Student: The target is a bacterial N-acetyltransferase: MSEITSVVINQVAIEEEEGLLPELIQLLQDTVESGASVGFLPPLSAEEAQQYWHTVFQAVAQKECFLLVAREDGKVVGSVQLGLATRANALHRAEVQKLFVLQSQRRRGTGKRLMEAIEAIARENGRTLLFLDTREGDVSELLYQKIGYQKVGVIPFYAQSASGQLDGTVFYYKLLA

The starting design is a 77-residue minibinder: QGVSDEEWERLARILDRAAELEDDAGEFVDFFRRRLARMDAEGRDRYSEEEIRAVYDEIADAFLDIYPEVPEEELLQ

Structure prediction before any mutation:
């Protein structure tokens, strides 16, 4: 039986910034309010979120980043980014960044599908080494481990939580075939 | 350690389903152990049922995000 919603994942072009911005602002605000460690502390204003996304679209325009969005029934429900290494000796490397999924879209495999899509983009662009980091002890570690990422280690006291504590970050990598 | 039989049964259901879908459910067990160890390191000598239940719910959410084909009711009762 068709229990899985129809989620479509597309690479975002720079021309789409204006049209996507309201939903991307909502997505980032939702993520920050959930307590995720994504570089912002709650509460996150719409203006701060807009400024962040503009920076992302500038990176897309400069071909330093790929942005993918997941849509259900035409509405943005998640996103993920691939930051490209640009030094001549590192063109095989990229960083997976900012995996966001609306809280209302949890338990539906959207995060896994976004990761699969970003890995396909990485392969198409010759990026065979992916790395990422996430807050130590965050449930996202389970997803990364299950899709084949290998744990590197923890850097303690890496980022401030909403509670004011300094949390460690754990680094992962994956070699793509 | 303060974890009720019901909470252990819920974890066991997640582990059983993971084993049916993979060779190794160890990541879920390791996550649970690490979360408890982190709580211990914060100077706690007991866990409330609410805290343990929150950990189980996170693991179930992650499991269903990884395996969305599994009926939610098998895990989240």
């Amino acid at each position: 039986m068709s229990e899985i919603t129809s989620v479509v994942i597309n690479q975002v072009a720079i021309e789409e910034e204006e049209g996507l911005l309201p939903e991307l602002i909502q997505l980032l605000q939702d993520t920050v309010e959930s307590g995720a460690s994504v570089g912002f502390l709650p509460p996150l204003s719409a203006e701060e979120a807009q400024q962040y996304w503009h920076t992302v679209f500038q990176a897309v325009a400069q071909k330093e980043c790929f942005l993918l969005v997941a849509r259900e029934d035409g509405k943005v429900v998640g996103s993920v980014q691939l930051g490209l290494a640009t030094r001549a000796n590192a063109l095989h490397r990229a960083e997976v960044q900012k995996l966001f999924v609306l809280q209302s879209q949890r338990r539906r495999g959207t995060g896994k599908r976004l990761m699969e899509a970003i890995e396909a983009i990485a392969r198409e662009n010759g990026r065979t080494l992916l790395f990422l980091d996430t807050r130590e002890g965050d449930v996202s570690e389970l997803l990364y481990q299950k899709i084949g990422y290998q744990k590197v280690g923890v850097i303690p006291f890496y980022a401030q939580s909403a509670s004011g504590q300094l949390d460690g970050t754990v680094f992962y990598y994956k070699l793509l075939a | 350690q303060g974890v009720s039989d019901e909470e252990w049964e819920r974890l066991a259901r997640i582990l059983d389903r993971a084993a049916e879908l993979e060779d190794d459910a160890g990541e879920f067990v390791d996550f649970f152990r690490r979360r408890l160890a982190r709580m211990d390191a914060e100077g706690r000598d007991r866990y409330s049922e609410e805290e343990i239940r929150a950990v189980y719910d996170e693991i179930a959410d992650a499991f269903l995000d990884i395996y969305p084909e599994v009926p939610e009711e098998e895990l989240l009762q």

Where does it sit?

Tutor: Across a basic target loop, Gln105 to Gly109, and a neighbouring helix bearing hydrophobic Val139, Leu142 and Leu143, followed by Lys146. All structures and binding outcomes here are computed, not measured.

Student: Call the best design so far the baseline. Would editing binder alanine 25 to tyrosine and proline 68 to asparagine loosen its grip?

Tutor: Yes, its predicted grip loosens. Ala25 only grazes target Lys146, while Pro68, in a loop, rests against target Ile4, Arg108 and Gly109. The variant has no reliable placement. Losing proline's rigidity may matter, but either edit could be responsible.

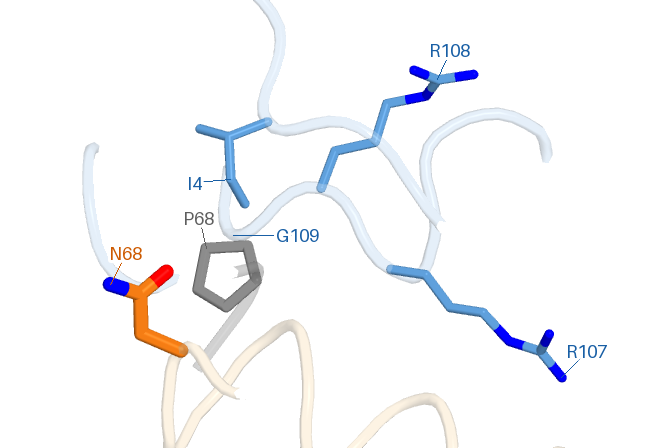
Proline 68 to asparagine, old side chain gray and new orange, with target Ile4, Arg107, Arg108 and Gly109 in blue. Each close-up shows one of several predicted models, with close polar atoms joined by dashes; the text follows the consensus of the predictions, so the two can differ.

Student: Aspartate 65 to threonine with leucine 76 to tyrosine: keep, cut, or indifferent?

Tutor: Cut; predicted binding worsens. Asp65, in helix 3, hydrogen-bonds to the backbone of target Arg107 and Arg108, whereas Leu76 just brushes Arg107. The variant's position is uncertain, perhaps because neutral threonine suits those amides less than a carboxylate does.

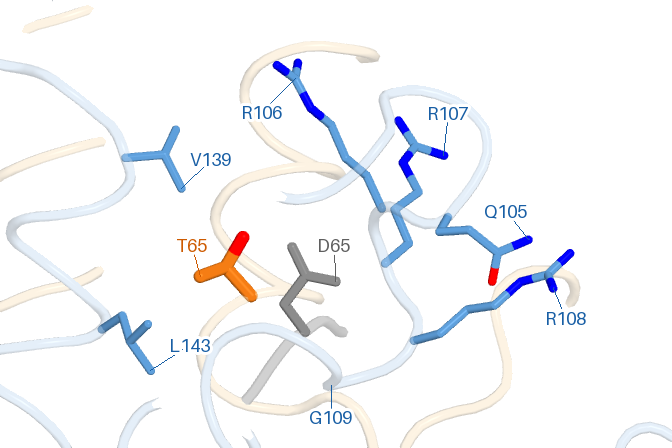
Aspartate 65 to threonine, with target Gln105 through Gly109.

Student: Which way does binding move with aspartate 65 to glutamine alone?

Tutor: Sharply downward in the prediction, with no dependable pose. Glutamine can hydrogen-bond, but it is longer and uncharged, so the target loop probably needs aspartate's short reach, its charge, or both.

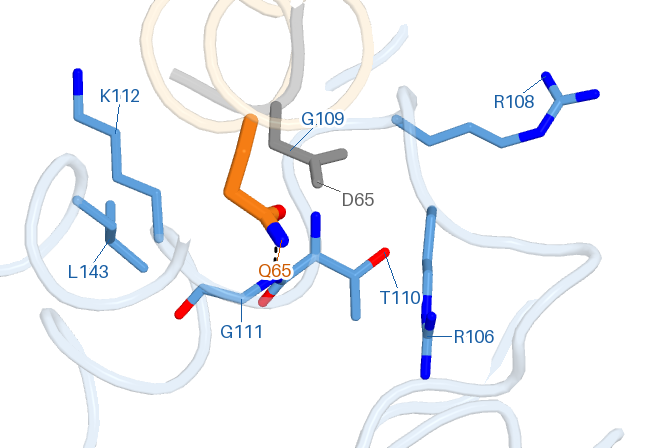
Aspartate 65 to glutamine, with target Arg106, Arg108, Gly109 and Lys112.

Student: Will glutamate 22 to tyrosine let the binder engage more strongly?

Tutor: Yes, more strongly as modelled, and this becomes the baseline. Loop residue Glu22 forms a salt bridge with target Lys146, yet Tyr22 makes no lasting contact. Binder Asp24 now pairs with that lysine, Phe32 gains target Val139 and Leu142, and Glu27 loses its hold on target Gln145 and Lys146. The benefit seems to come from this rearrangement.

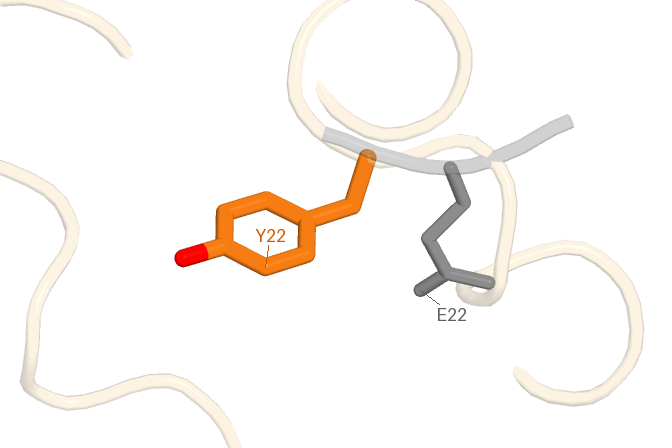
Glutamate 22 to tyrosine, with the old binder laid onto the new pose.

Student: Would phenylalanine 32 to tyrosine cost it grip?

Tutor: Yes, the computed grip weakens. Phe32, in helix 2, touches target Val139 and Leu142; tyrosine keeps only Val139. Binder Glu58 also loses Val139, and Ile66 its backbone hydrogen bond to target Lys112. A hydroxyl is probably unwelcome against this greasy patch.

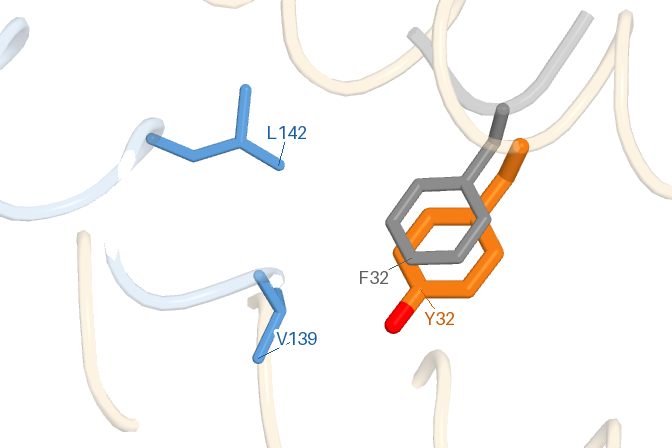
Phenylalanine 32 to tyrosine, with target Val139 and Leu142.

Student: What is your call on phenylalanine 28 to tryptophan with leucine 64 to tyrosine?

Tutor: Cut; predicted binding is far worse. Phe28 lies against target Leu142 and Leu64 against target Arg107, and the variant cannot be placed reliably. The larger side chains may crowd the interface.

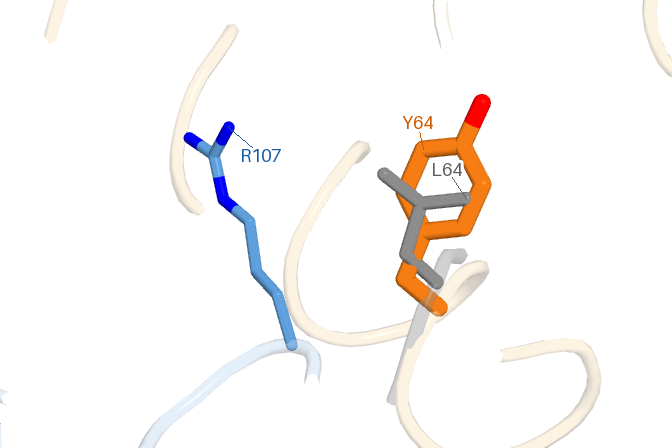
Leucine 64 to tyrosine, with target Arg107.

Student: Which direction for aspartate 24 to tryptophan with phenylalanine 31 to threonine?

Tutor: Predicted binding falls steeply, and no convincing pose emerges. The edits remove the charge that pairs with target Lys146 and a ring covering target Gly137, Val139 and Leu142. Either loss could explain it.

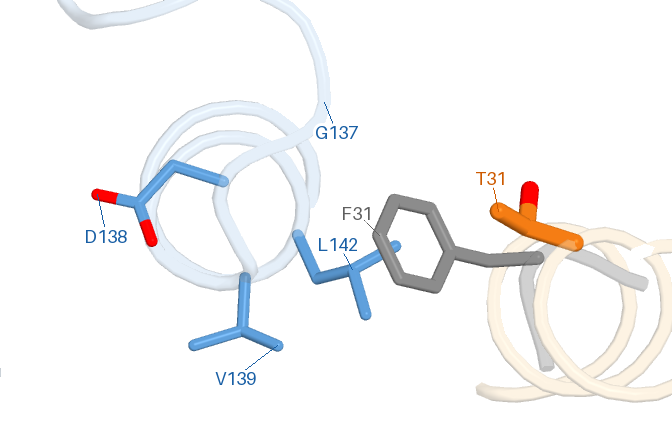
Phenylalanine 31 to threonine, overlaid on the earlier pose, with target Gly137, Val139 and Leu142.

Student: Will alanine 62 to isoleucine with aspartate 65 to lysine strengthen engagement?

Tutor: No, it is expected to be far weaker, with the placement unresolved. Ala62 sits against target Val139, and in this baseline Asp65 bonds to the target backbone from Arg107 to Gly109. Lysine plausibly repels the arginines, while isoleucine may not fit alanine's space.

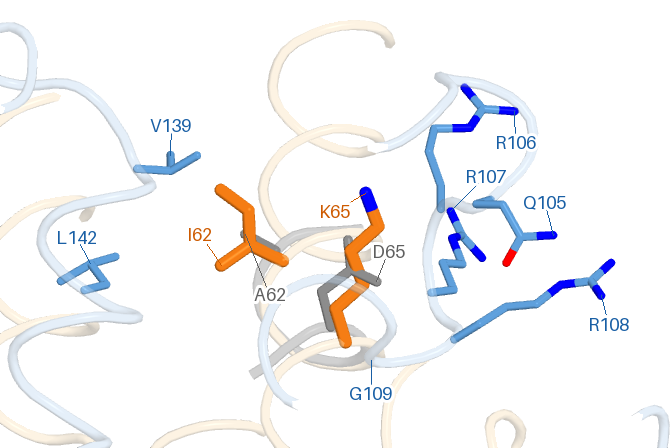
Aspartate 65 to lysine and alanine 62 to isoleucine, overlaid on the earlier pose, with target Gln105 through Gly109, Val139 and Leu142.

Student: Would it lose grip with glutamate 27 to tyrosine and alanine 60 to leucine?

Tutor: No, the predicted grip tightens, and both edits join the baseline. The old residues hardly reach the target. Tyr27, in helix 2, lies against target Leu142, Gln145 and Lys146 and hydrogen-bonds to Leu142's backbone. Leu60, in helix 3, meets target Arg107, whose long side chain offers nonpolar surface. Both may contribute.

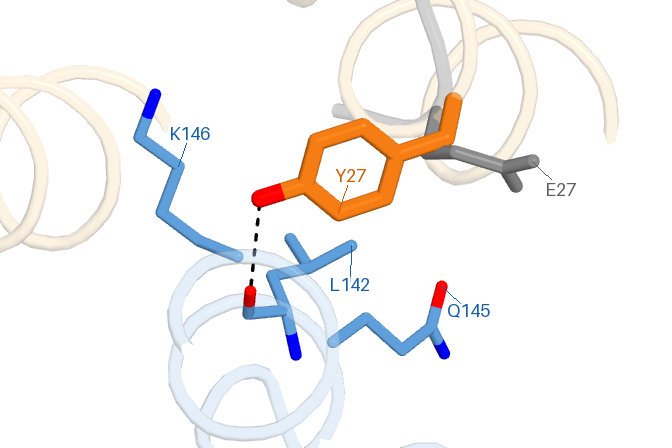
Glutamate 27 to tyrosine, with target Leu142, Gln145 and Lys146.

Student: Phenylalanine 32 to valine with leucine 60 to tryptophan: keep or cut?

Tutor: Cut; modelled binding worsens greatly. Trp60 still touches target Arg107, but Val32 loses target Val139 and Leu142, and binder Ile66 loses its bond to target Lys112. Valine looks too short, although tryptophan may share the blame.

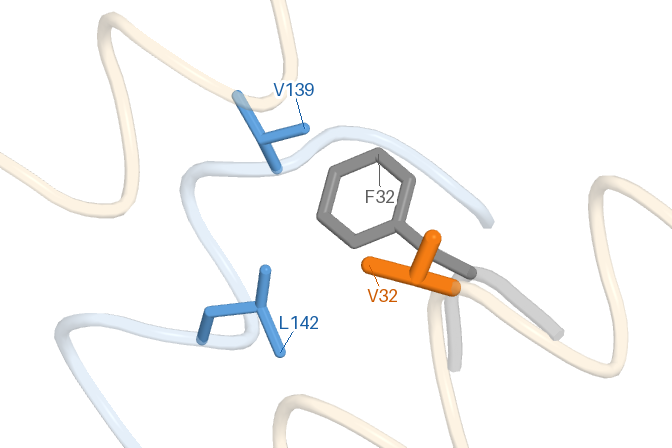
Phenylalanine 32 to valine, with target Val139 and Leu142.

Student: Where does binding go with aspartate 24 to leucine and glutamate 58 to tyrosine?

Tutor: Far downward, by prediction, leaving no trustworthy pose. Leucine cannot replace the salt bridge to target Lys146, and a ring may fit poorly where Glu58 meets target Val139. The two effects cannot be separated.

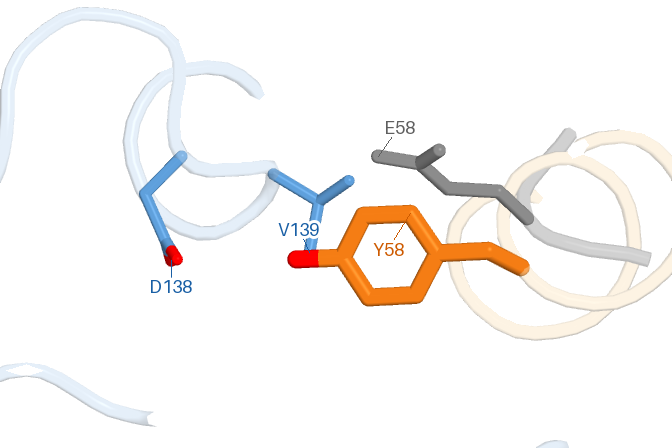
Glutamate 58 to tyrosine, with target Asp138 and Val139.

Student: Will leucine 60 to alanine with leucine 64 to tyrosine make it engage more strongly?

Tutor: No, less strongly as computed. Ala60 scarcely reaches target Arg107, while Tyr64 touches it as leucine does. That suggests Leu60's packing is useful, without isolating it.

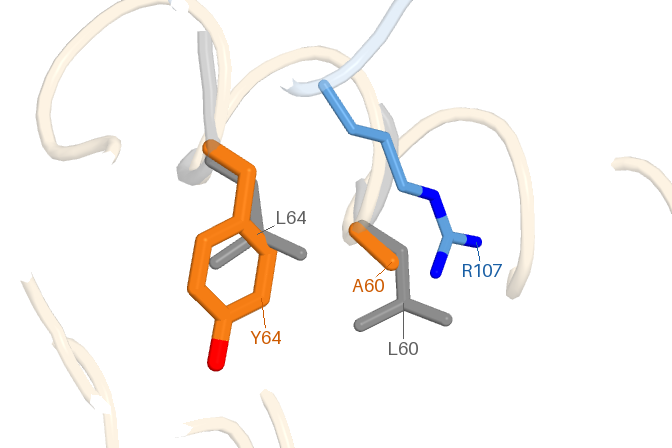
Leucine 64 to tyrosine and leucine 60 to alanine, with target Arg107.

Student: Would alanine 54 to arginine with tyrosine 67 to tryptophan loosen the grip?

Tutor: No, it is predicted to tighten, and this variant becomes the baseline. Position 54, in helix 3, has no stable target contact either way, and both rings at loop position 67 rest on target Lys146. Tryptophan may cover the lysine better, but the contacts do not explain the gain.

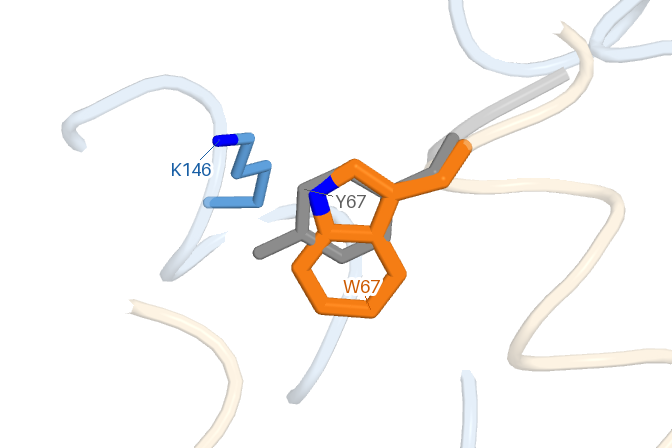
Tyrosine 67 to tryptophan, with target Lys146.

Student: Your call on aspartate 57 to glutamine with leucine 60 to glutamate?

Tutor: Cut; computed binding worsens. Position 57 only skims target Arg107 before and after, while Glu60 keeps the packing there and adds a salt bridge. Binder Asp61 and Glu72 already pair with that arginine, so another acid may not repay the cost of shedding water. Losing Asp57's charge could also matter.

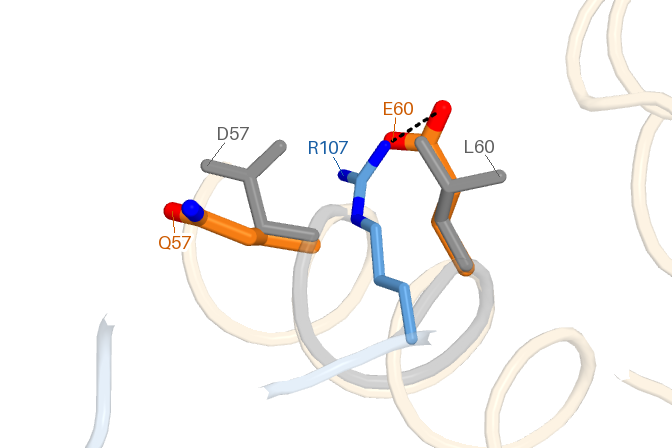
Leucine 60 to glutamate and aspartate 57 to glutamine, with target Arg107.

Student: Does leucine 11 to isoleucine shift binding in either direction?

Tutor: No real change is predicted, so the baseline stays. This is a conservative swap in helix 1, and neither residue keeps contact with the target.

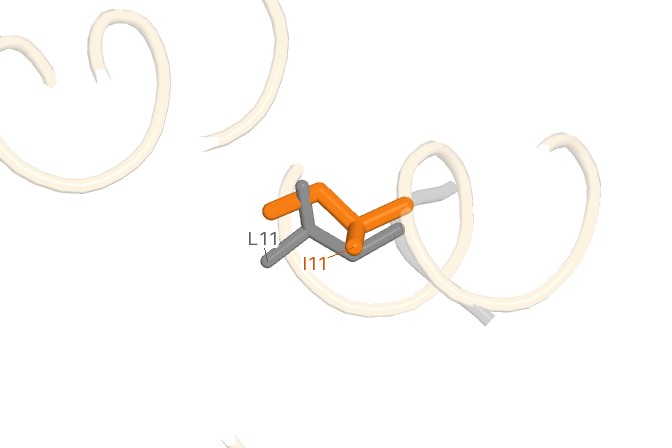
Leucine 11 to isoleucine, with no target residue near enough to draw.

Student: Will leucine 60 to glutamate with proline 68 to aspartate give stronger engagement?

Tutor: No, predicted engagement is much weaker. Glu60 again adds a salt bridge to target Arg107, but Asp68 gives up proline's contact with target Gly109 and only grazes target Lys112. A more flexible binder loop may contribute, though proline is never edited alone.

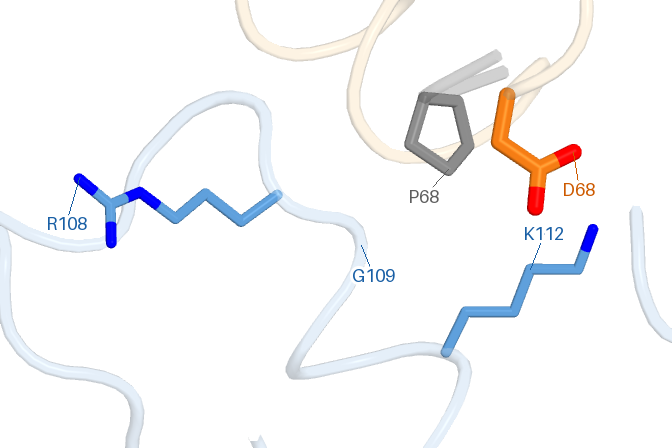
Proline 68 to aspartate, with target Arg108, Gly109 and Lys112.

Student: Which design comes out best overall?

Tutor: The one carrying glutamate 22 to tyrosine, glutamate 27 to tyrosine, alanine 54 to arginine, alanine 60 to leucine and tyrosine 67 to tryptophan. It is predicted to bind far better than the start, with a confidently modelled interface: QGVSDEEWERLARILDRAAELYDDAGYFVDFFRRRLARMDAEGRDRYSEEEIRRVYDEILDAFLDIWPEVPEEELLQ

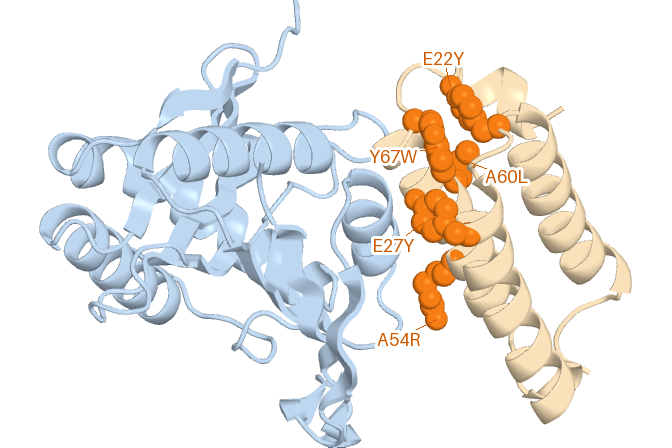
The final complex, target pale blue and binder pale orange, with side chains that differ from the start as orange spheres.

Student: So what does this target want from a binder?

Tutor: At the basic loop, the predictions favor a short acid, binder Asp65, bonding to the backbone. Around target Arg107 they favor a mixture: charge from binder Asp61 and Glu72, and nonpolar packing from Leu60 and Leu64.

On the target's hydrophobic helix, they favor binder Phe28, Phe31 and Phe32, alongside small Ala62 and aliphatic Ile66. Around target Lys146, they favor an acid, binder Asp24, and the rings of Tyr27 and Trp67.

The clearest things to avoid are replacing Asp65 and adding a hydroxyl to Phe32. Paired edits also caution against shrinking Phe31 or Phe32, enlarging Phe28, Ala62 or Leu64, removing Asp24 or Pro68, and trading Leu60 for another salt bridge.